Engineer: The target is a WD-like domain-containing protein from Sordariomycetes, possibly one domain of it: MKLNAIIPLLAWSASAAVIKPDSDTVVLGRRDTYTCNTAHYPSNPNDCNGLYEDIASGTAYANLETASPRTLRRGTCFVSWSDNVVGHSRDLLPYIFNLRNSCIFGQRKSGIVKDVHLYGQSKATAICLSNRGTGCRN
The starting design is a 70-residue minibinder: MSEAERRLEELERLIYERLGEVTGDKSIGEAMEKAGGSPKERAWRLRPFAELLPEFEQQVAEVEALLAAE

The predicted pose of the binder on its target:
Amino acid sequence: MKLNAIIPLLAWSASAAVIKPDSDTVVLGRRDTYTCNTAHYPSNPNDCNGLYEDIASGTAYANLETASPRTLRRGTCFVSWSDNVVGHSRDLLPYIFNLRNSCIFGQRKSGIVKDVHLYGQSKATAICLSNRGTGCRN
Amino acid sequence: MSEAERRLEELERLIYERLGEVTGDKSIGEAMEKAGGSPKERAWRLRPFAELLPEFEQQVAEVEALLAAE
Repeated sequence: MKLNAIIPLLAWSASAAVIKPDSDTVVLGRRDTYTCNTAHYPSNPNDCNGLYEDIASGTAYANLETASPRTLRRGTCFVSWSDNVVGHSRDLLPYIFNLRNSCIFGQRKSGIVKDVHLYGQSKATAICLSNRGTGCRN
Repeated sequence: MSEAERRLEELERLIYERLGEVTGDKSIGEAMEKAGGSPKERAWRLRPFAELLPEFEQQVAEVEALLAAE
């Protein structure tokens, strides 16, 4: 009698920390570095939801290379970037999503992602989601 | 529509649905649809999720390679 091997599917359980282990399998691109901070938390964190929607719809727009100051705002929530990089504010959306979930709502903290190379460009920027439009440093 | 773009559309749907499930935040797919953009821009936007959803890393890279070849 032979047993058929059944490979169980990996279940996406309630573990929101489906671990971003320091994976050695990333072969195709640079890893971004996320940090949550207790300082500069937006007093109305739902404003980060509004900012996200404003950027997605085009109601809020910036050219990341030329904007001065390097920030967009909705109420108490700001997204900011540290460097003049080629890109558009909609290119920030995946990073805002991650910062909003991991830091703003996940830990009730502000957040920063560093060493972001949009479109694989050599110039890097940090992206911050916080209560201020300044102090975002790569 | 090219094969690369068809694969991109399917991959976007899978990734954004899975992000909604994993994070409990189902806003990403609708937001990215509103944001629009070229196929290359849309493919690039998938990269930040590779660390959270590593099972899609190779597929994202494959689609990017197909788009670059066009």
Every gain, loss or tie discussed here is a calculated estimate, as are the structures; none is a measurement.

Take E41D/F49V first, both on the binder's helix 3. Glu41 forms a salt bridge with the target's Arg90 and packs against its Tyr119, while Phe49 packs on Pro94, Phe97 and Asn98. What does the pair do to the interaction?

Analyst: It is predicted to loosen it greatly, so the starting design remains the incumbent. The model finds no reliable placement for this variant, so its new contacts can't be read. Asp41 is a shorter acid and Val49 lacks an aromatic ring; either loss may matter, and the pair can't separate them.

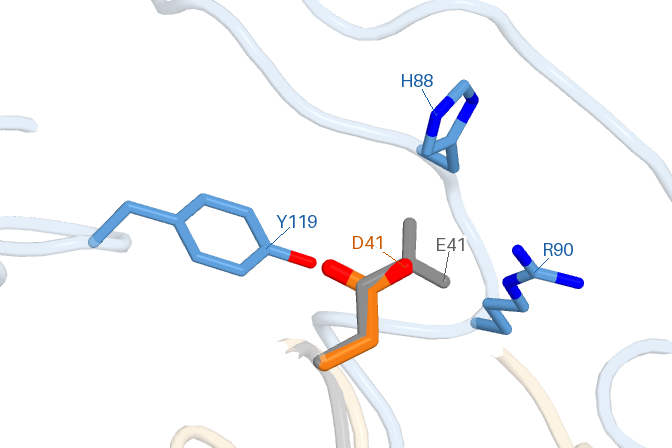
Close-up of E41D with the target's His88, Arg90 and Tyr119; the old side chain is gray, the new one orange and the target blue. Only one of the repeated predictions is pictured each time, with dashes for its possible hydrogen bonds; the text counts only contacts that most of the models share.

Engineer: Next is A31R/L53A. Ala31, on helix 2, packs on the target's Tyr52; Leu53, in a loop, has no lasting contact with the target. Hypothetically, does this make the binder better or worse?

Analyst: Much worse, by prediction, and the incumbent stands. Again no trustworthy pose emerges. A likely reason is size: arginine is far bulkier than the alanine that sits against Tyr52.

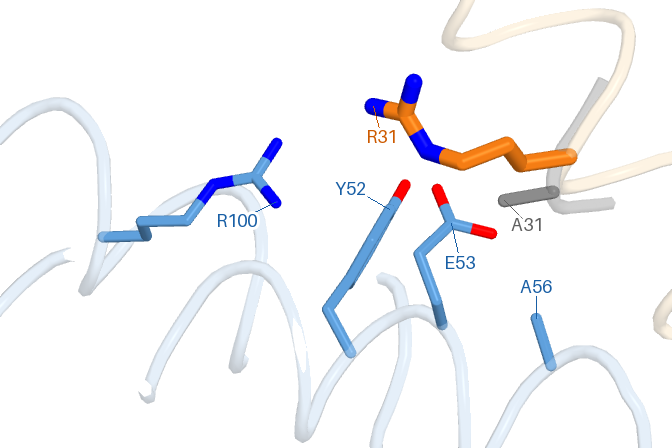
Close-up of A31R with the target's Tyr52, Glu53, Ala56 and Arg100.

Engineer: Then R18A/E41Q. Arg18, on helix 1, has no steady target contact, and Glu41 has the Arg90 salt bridge and the Tyr119 packing. Is this design stronger or weaker than the incumbent?

Analyst: Weaker, and the predicted gap is large, so neither substitution is kept. Gln41 still packs on Tyr119 and adds a hydrogen bond to it, but the salt bridge to Arg90 is gone. The pose shifts, and Pro48 loses its backbone hydrogen bond to Asn98. Losing the negative charge opposite Arg90 probably contributes.

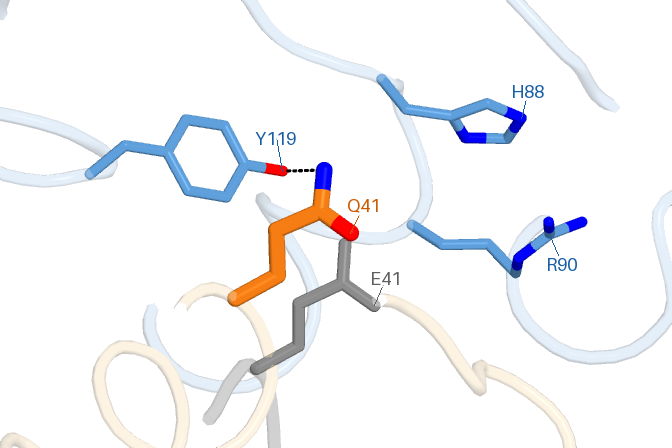
Close-up of E41Q with the target's His88, Arg90 and Tyr119.

Engineer: V22I/L52I changes helix 1 and helix 3. Neither Val22 nor Leu52 holds a steady contact with the target. Does this design bind less well than the incumbent?

Analyst: No, it is predicted to bind better. Both substitutions carry forward into a new incumbent. Ile22 still touches nothing on the target, but the pose shifts and Ile52 now packs on Leu28. That added nonpolar contact may help, though the pair doesn't isolate it.

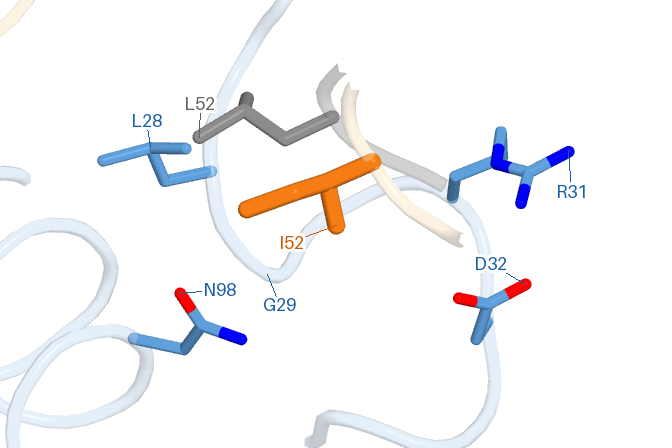
Close-up of L52I with the target's Leu28, Gly29, Arg31, Asp32 and Asn98.

Engineer: On that background, E10N/A35T. Glu10, on helix 1, is not in steady contact with the target; Ala35, on helix 2, makes a backbone hydrogen bond to the target's Arg90. Does the pair reduce affinity?

Analyst: Yes, the prediction is a clear reduction, and the incumbent is unchanged. Thr35 packs on Arg90, but the backbone hydrogen bond disappears, and Phe49 loses its contact with Asn98 as the pose moves. The larger side chain at 35 may disturb a close approach.

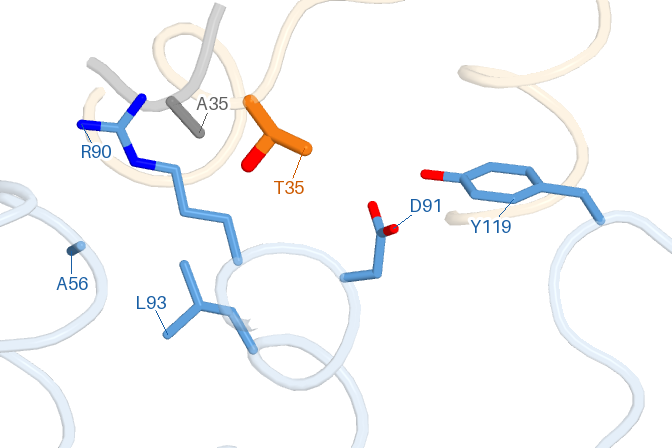
Close-up of A35T with the target's Ala56, Arg90, Asp91, Leu93 and Tyr119.

Engineer: A35E/P54Q returns to Ala35 and its backbone bond to Arg90. Pro54, on helix 4, has no steady target contact. How does the design stack up against the incumbent?

Analyst: Far behind it, as modelled, so both substitutions are dropped. No dependable pose is available. A glutamate could in principle suit nearby Arg90, so bulk looks a likelier problem than charge, but P54Q may also contribute.

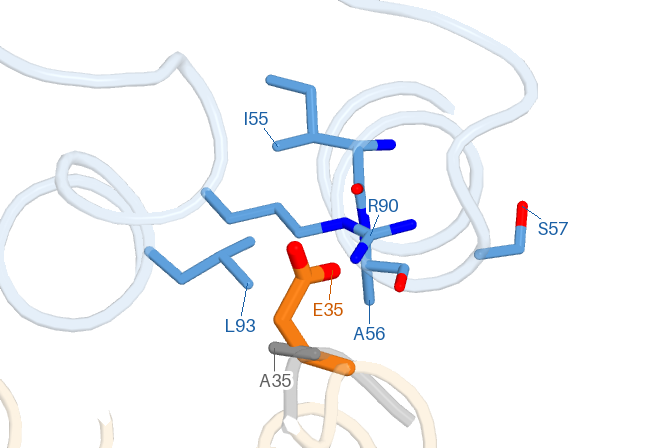
Close-up of A35E with the target's Ile55, Ala56, Ser57, Arg90 and Leu93.

Engineer: P48Q/E51D is next, both on helix 3. Pro48 packs on the target's Pro94 and Tyr95 and makes a backbone hydrogen bond to Asn98. Glu51 only grazes Arg31. What happens to the interaction?

Analyst: It is expected to loosen severely, and the incumbent holds its place. Yet the contacts look richer. Gln48 keeps Pro48's contacts and adds hydrogen bonds to Arg30 and Tyr95, while Asp51 forms a salt bridge with Arg30. Lys40 gains Tyr119 and Trp44 gains Tyr95; only Met32's packing on Pro94 is lost. These contacts don't explain the drop.

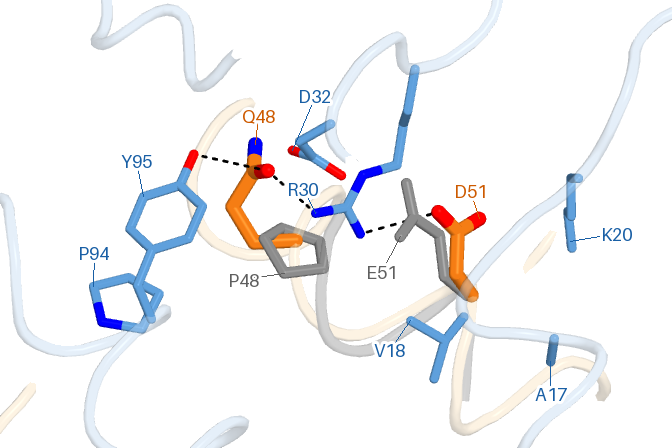
Close-up of P48Q/E51D with the target's Ala17, Val18, Lys20, Arg30, Asp32, Pro94 and Tyr95.

Engineer: Consider L19G/L53Y. Leu19, on helix 1, packs on the target's Phe97, and Leu53 still has no steady contact there. Would this be better or worse?

Analyst: Worse by a wide margin, according to the prediction; the incumbent stays. Neither Gly19 nor Tyr53 makes a steady target contact. Arg45 gains a salt bridge with Asp91 and packing on Arg90, while Phe49 loses Asn98. Removing the nonpolar side chain beside Phe97 is a plausible cause.

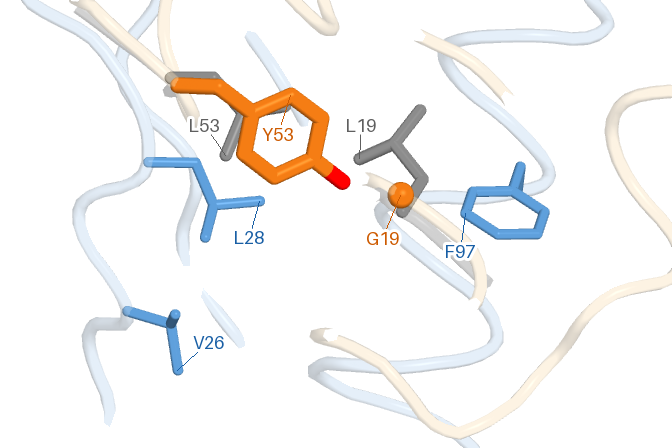
Close-up of L19G/L53Y with the target's Val26, Leu28 and Phe97.

Engineer: L19R/E41N puts a charge at 19 instead. Leu19 packs on Phe97, and Glu41 now packs on Tyr119 without its earlier salt bridge to Arg90. Is the design stronger or weaker?

Analyst: Much weaker, as computed, and nothing carries over. The new placement is too uncertain to read. Arginine is a poor substitute for a nonpolar residue against Phe97, which may be part of the cost, but E41N changes at the same time.

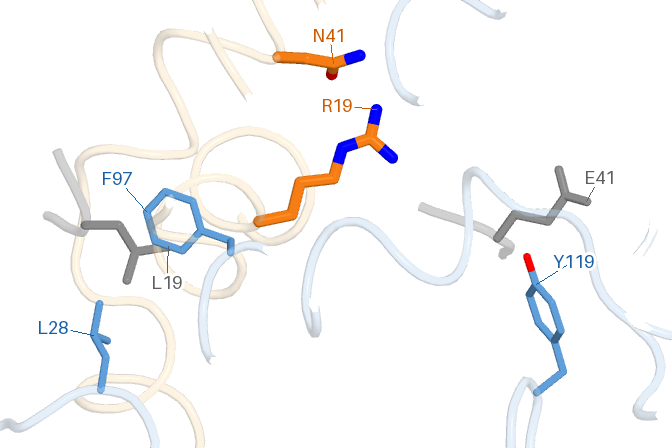
Close-up of E41N/L19R with the target's Leu28, Phe97 and Tyr119.

Engineer: Now S27N/E51Q. Ser27, at helix 2, has no steady target contact in the incumbent, and Glu51 barely reaches the target's Arg31. Does this design bind less well?

Analyst: No, better, by prediction, so both substitutions join the incumbent. Gln51 packs on Arg31 and Asp32, and its side chain hydrogen-bonds to Asp32's backbone. Asn27 touches nothing steadily. With the pose shift, Lys40 gains Tyr119, Trp44 gains a hydrogen bond to His117's backbone and Ile52 gains Asn98, while Ala35 loses its bond to Arg90 and Phe49 loses Asn98. Removing a negative charge near Asp32 may help.

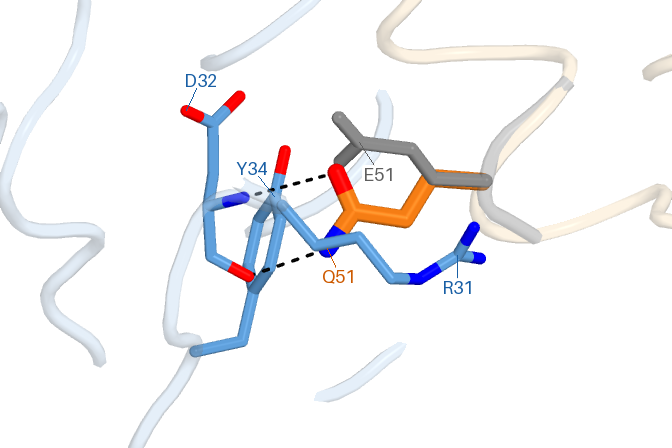
Close-up of E51Q with the target's Arg31, Asp32 and Tyr34.

Engineer: K40E/F49Y builds on that. Lys40, on helix 3, packs on the target's Tyr119; Phe49 packs on Pro94 and Phe97. Does the pair reduce affinity?

Analyst: Yes, and the predicted reduction is large; the incumbent remains. Glu40 and Tyr49 keep those same contacts. Arg45 gains a salt bridge with Asp91 and Ile52 gains Phe97, while Asp25 loses Phe97. Tyrosine's added polar hydroxyl may fit poorly in this nonpolar setting, but the contacts leave most of the drop unexplained.

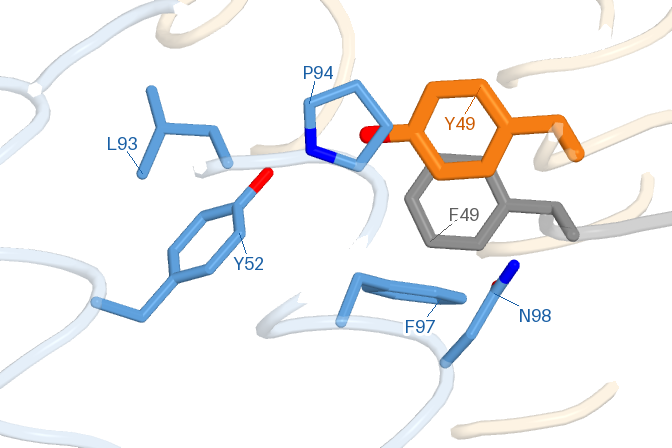
Close-up of F49Y with the target's Tyr52, Leu93, Pro94, Phe97 and Asn98.

Engineer: E41L/Q51E makes 41 nonpolar and restores the original acid at 51. Glu41 packs on Tyr119; Gln51 packs on Arg31 and Asp32 and bonds to Asp32's backbone. Where does this stand against the incumbent?

Analyst: Behind it, in the model's estimate, so neither substitution is adopted. Leu41 still packs on Tyr119, but Glu51 merely brushes Ala14. Ala35 regains its backbone bond to Arg90, whereas Lys40 loses Tyr119 and Trp44 loses His117. Glutamate's negative charge may again be unwelcome near Asp32.

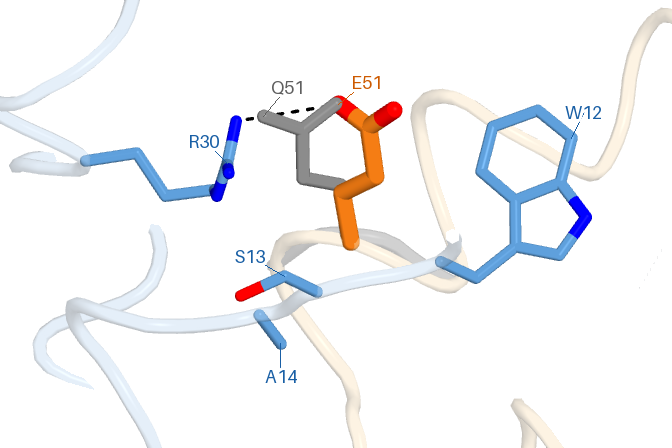
Close-up of Q51E with the target's Trp12, Ser13, Ala14 and Arg30.

Engineer: D25N/F49Y pairs a loop residue with helix 3. Asp25 packs on the target's Phe97 and forms a salt bridge with Arg100; Phe49 packs on Pro94 and Phe97. What does it do to the interaction?

Analyst: The prediction is a much looser interaction, and the incumbent persists. Asn25 hydrogen-bonds to the target's Glu53 instead, and Tyr49 keeps Phe49's contacts. Arg45 gains Asp91 and Ile52 gains Phe97. Losing the charge that answers Arg100 is a reasonable suspect, alongside the new hydroxyl at 49.

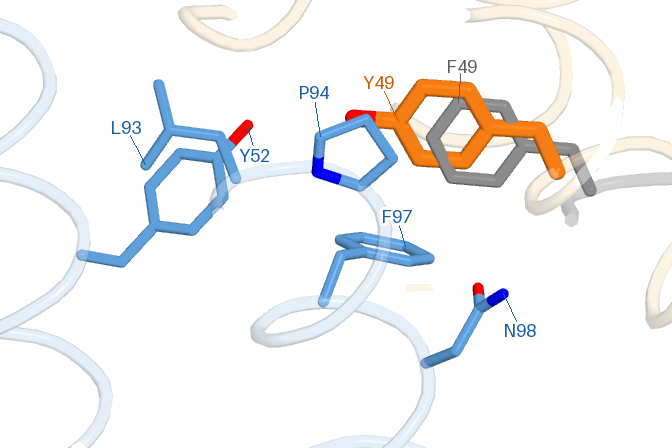
Close-up of F49Y, here paired with D25N, with the target's Tyr52, Leu93, Pro94, Phe97 and Asn98.

Engineer: D25N/M32A keeps the loop change and trims helix 2. Asp25 has Phe97 and the Arg100 salt bridge; Met32 packs on the target's Leu93 and Pro94. Better or worse?

Analyst: Far worse, if the prediction holds, and the incumbent is retained. Neither new residue has a steady target contact. Gln51 picks up Tyr34 and Asn98 but loses its bond to Asp32's backbone, and Glu57 loses a salt bridge with Arg31. The missing charge and the missing nonpolar bulk could both contribute.

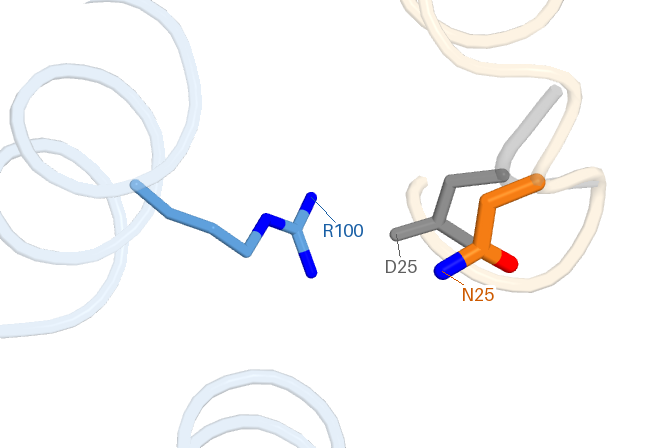
Close-up of D25N with the target's Arg100.

Engineer: K40E/P48Q combines two helix 3 positions. Lys40 packs on Tyr119; Pro48 packs on Pro94 and Tyr95, with a backbone bond to Asn98. Stronger or weaker than the incumbent?

Analyst: Weaker, as predicted, so the incumbent is kept. Glu40 still packs on Tyr119. Gln48 keeps its packing and gains a hydrogen bond to Tyr95, but loses the one to Asn98. On helix 2, Met32 trades Pro94 for Tyr52, Ile28 loses Tyr52, Lys34 gains Ser57, and Ala35 exchanges Arg90 for a backbone bond with Ala56. That mixed picture gives no clear reason.

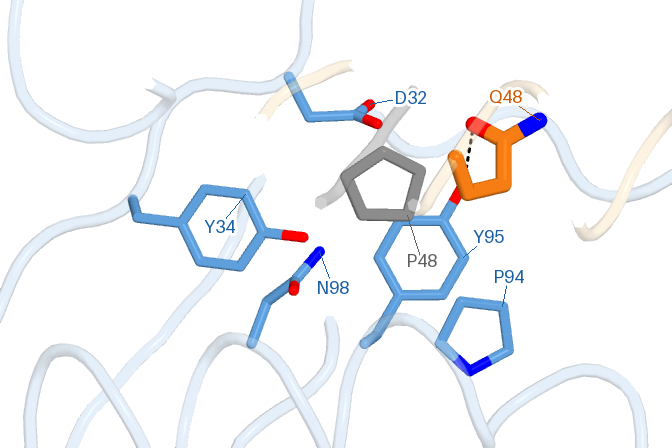
Close-up of P48Q with the target's Asp32, Tyr34, Pro94, Tyr95 and Asn98.

Engineer: T23V/M32E: Thr23, on helix 1, packs on the target's Phe97 and Asn101, and Met32 on Leu93 and Pro94. Does the design bind less well?

Analyst: Yes, less well, by the computed estimate; the incumbent stands. Val23 keeps both contacts. Glu32 hydrogen-bonds to Tyr52 but gives up Leu93 and Pro94. Ala35 gains backbone bonds to Ala56 and Arg90, and Glu41 gains a salt bridge with Arg90; Asp25, Lys40 and Trp44 each lose a contact. An acid is probably a poor replacement for methionine beside Leu93 and Pro94.

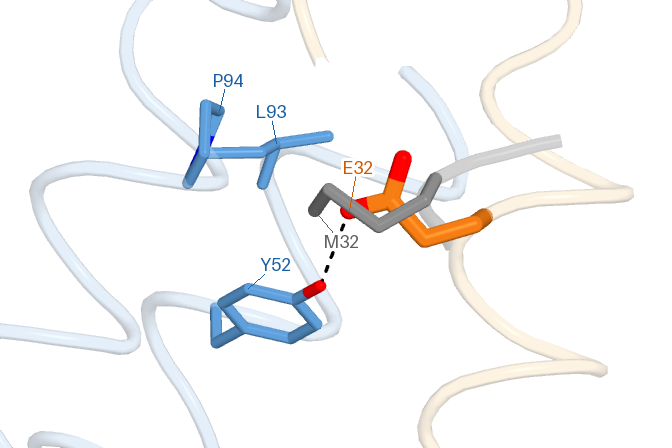
Close-up of M32E with the target's Tyr52, Leu93 and Pro94.

Engineer: D25N/A31T revisits two positions. Asp25 packs on Phe97 and pairs with Arg100; Ala31 lightly touches the target's Tyr52, Ala56 and Leu93. Does this reduce affinity?

Analyst: Yes, it is predicted to, and neither substitution is kept. Thr31 packs on Tyr52 and Ala56, and Lys34 also gains Ala56, but Asn25 has no steady contact. Those gains don't make up the loss, perhaps because Arg100 is left without its charged partner.

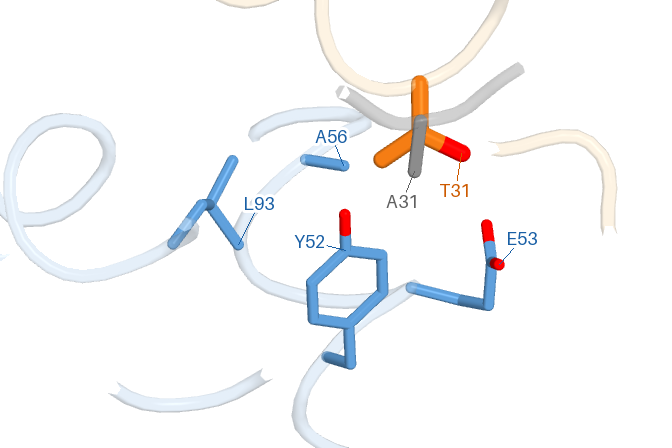
Close-up of A31T with the target's Tyr52, Glu53, Ala56 and Leu93.

Engineer: I28R/R45K changes helices 2 and 3. Ile28 packs on the target's Tyr52 and Phe97; Arg45 packs on Pro94. How does it compare with the incumbent?

Analyst: Far behind, on the model's reckoning, so the incumbent survives. Arg28 keeps Tyr52 but loses Phe97 and lies near Arg100, a like charge. Lys45 packs on Pro94 and Asp91 and gains a salt bridge with Asp91. Asp25, Lys40 and Trp44 lose contacts too. Repulsion at 28 is a likely contributor.

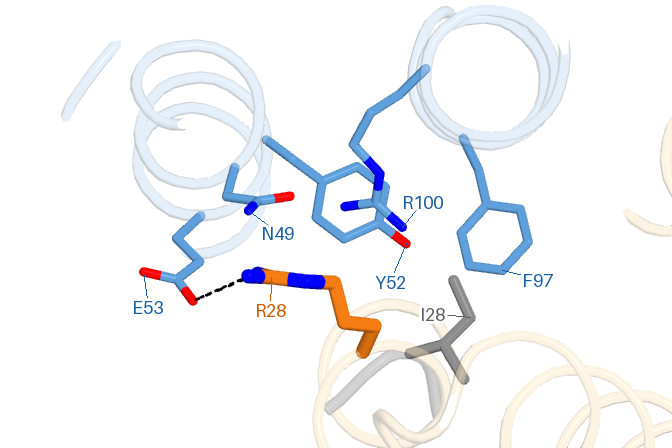
Close-up of I28R with the target's Asn49, Tyr52, Glu53, Phe97 and Arg100.

Engineer: R45V/P48L makes two helix 3 positions nonpolar. Arg45 packs on Pro94; Pro48 packs on Pro94 and Tyr95 and bonds through its backbone to Asn98. What becomes of the interaction?

Analyst: It is forecast to loosen drastically, and the incumbent is unchanged. No reliable pose shows what the new residues touch. Leucine is nonpolar like proline, so polarity alone can't explain a cost at 48, and the share due to R45V is unknown.

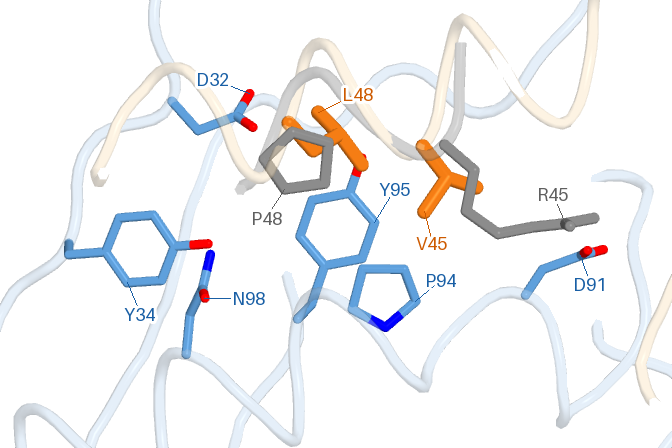
Close-up of P48L/R45V with the target's Asp32, Tyr34, Asp91, Pro94, Tyr95 and Asn98.

Engineer: Which design finishes as the overall best?

Analyst: The one carrying V22I, S27N, E51Q and L52I, predicted to bind far more strongly than the start. Whether it binds in reality is unknown.
Final design: MSEAERRLEELERLIYERLGEITGDKNIGEAMEKAGGSPKERAWRLRPFAQILPEFEQQVAEVEALLAAE

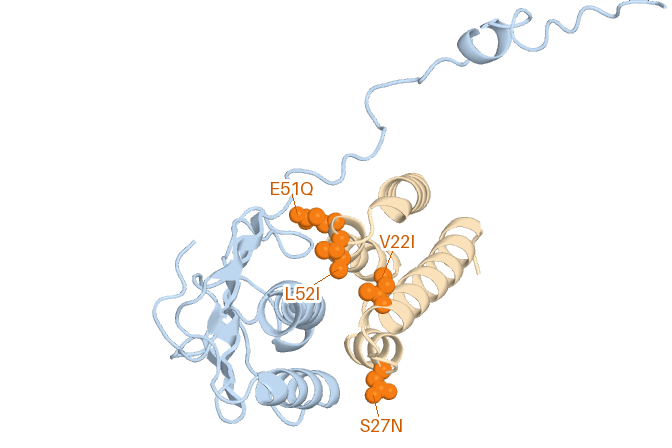
The whole final complex, with the target pale blue, the binder pale orange and the side chains that differ from the start shown as orange spheres.

Engineer: So what does this target want from a binder?

Analyst: The predictions favor a nonpolar face around the target's Phe97, Pro94, Leu93 and Tyr52. Leu19, Ile28 and Met32 supply it, and the charged or trimmed replacements tried there all lose. Phe49 looks best left as phenylalanine, since both valine and tyrosine fare much worse. Pro48 also seems worth keeping: glutamine and leucine both lose, for reasons the contacts don't settle.

Ala31 and Ala35 favor small side chains. Asp25 should stay acidic opposite Arg100, as asparagine loses in all three pairings. Glu41 tolerates none of its four replacements, so both its length and its charge may matter near Arg90 and Tyr119. Position 51 favors a neutral, polar glutamine beside Arg31 and Asp32, and isoleucine at 52 adds nonpolar contact with Leu28 or Asn98. Trp44 reaches His117, Leu118 and Tyr119, but no substitution tests it.

Avoid charge within the nonpolar patch, bulk at the alanines, and counting contacts as proof of improvement. Every substitution came in a pair, so these lessons are strongest where a position loses with several partners, and weaker for Lys40 and Arg45, whose own effects remain unclear.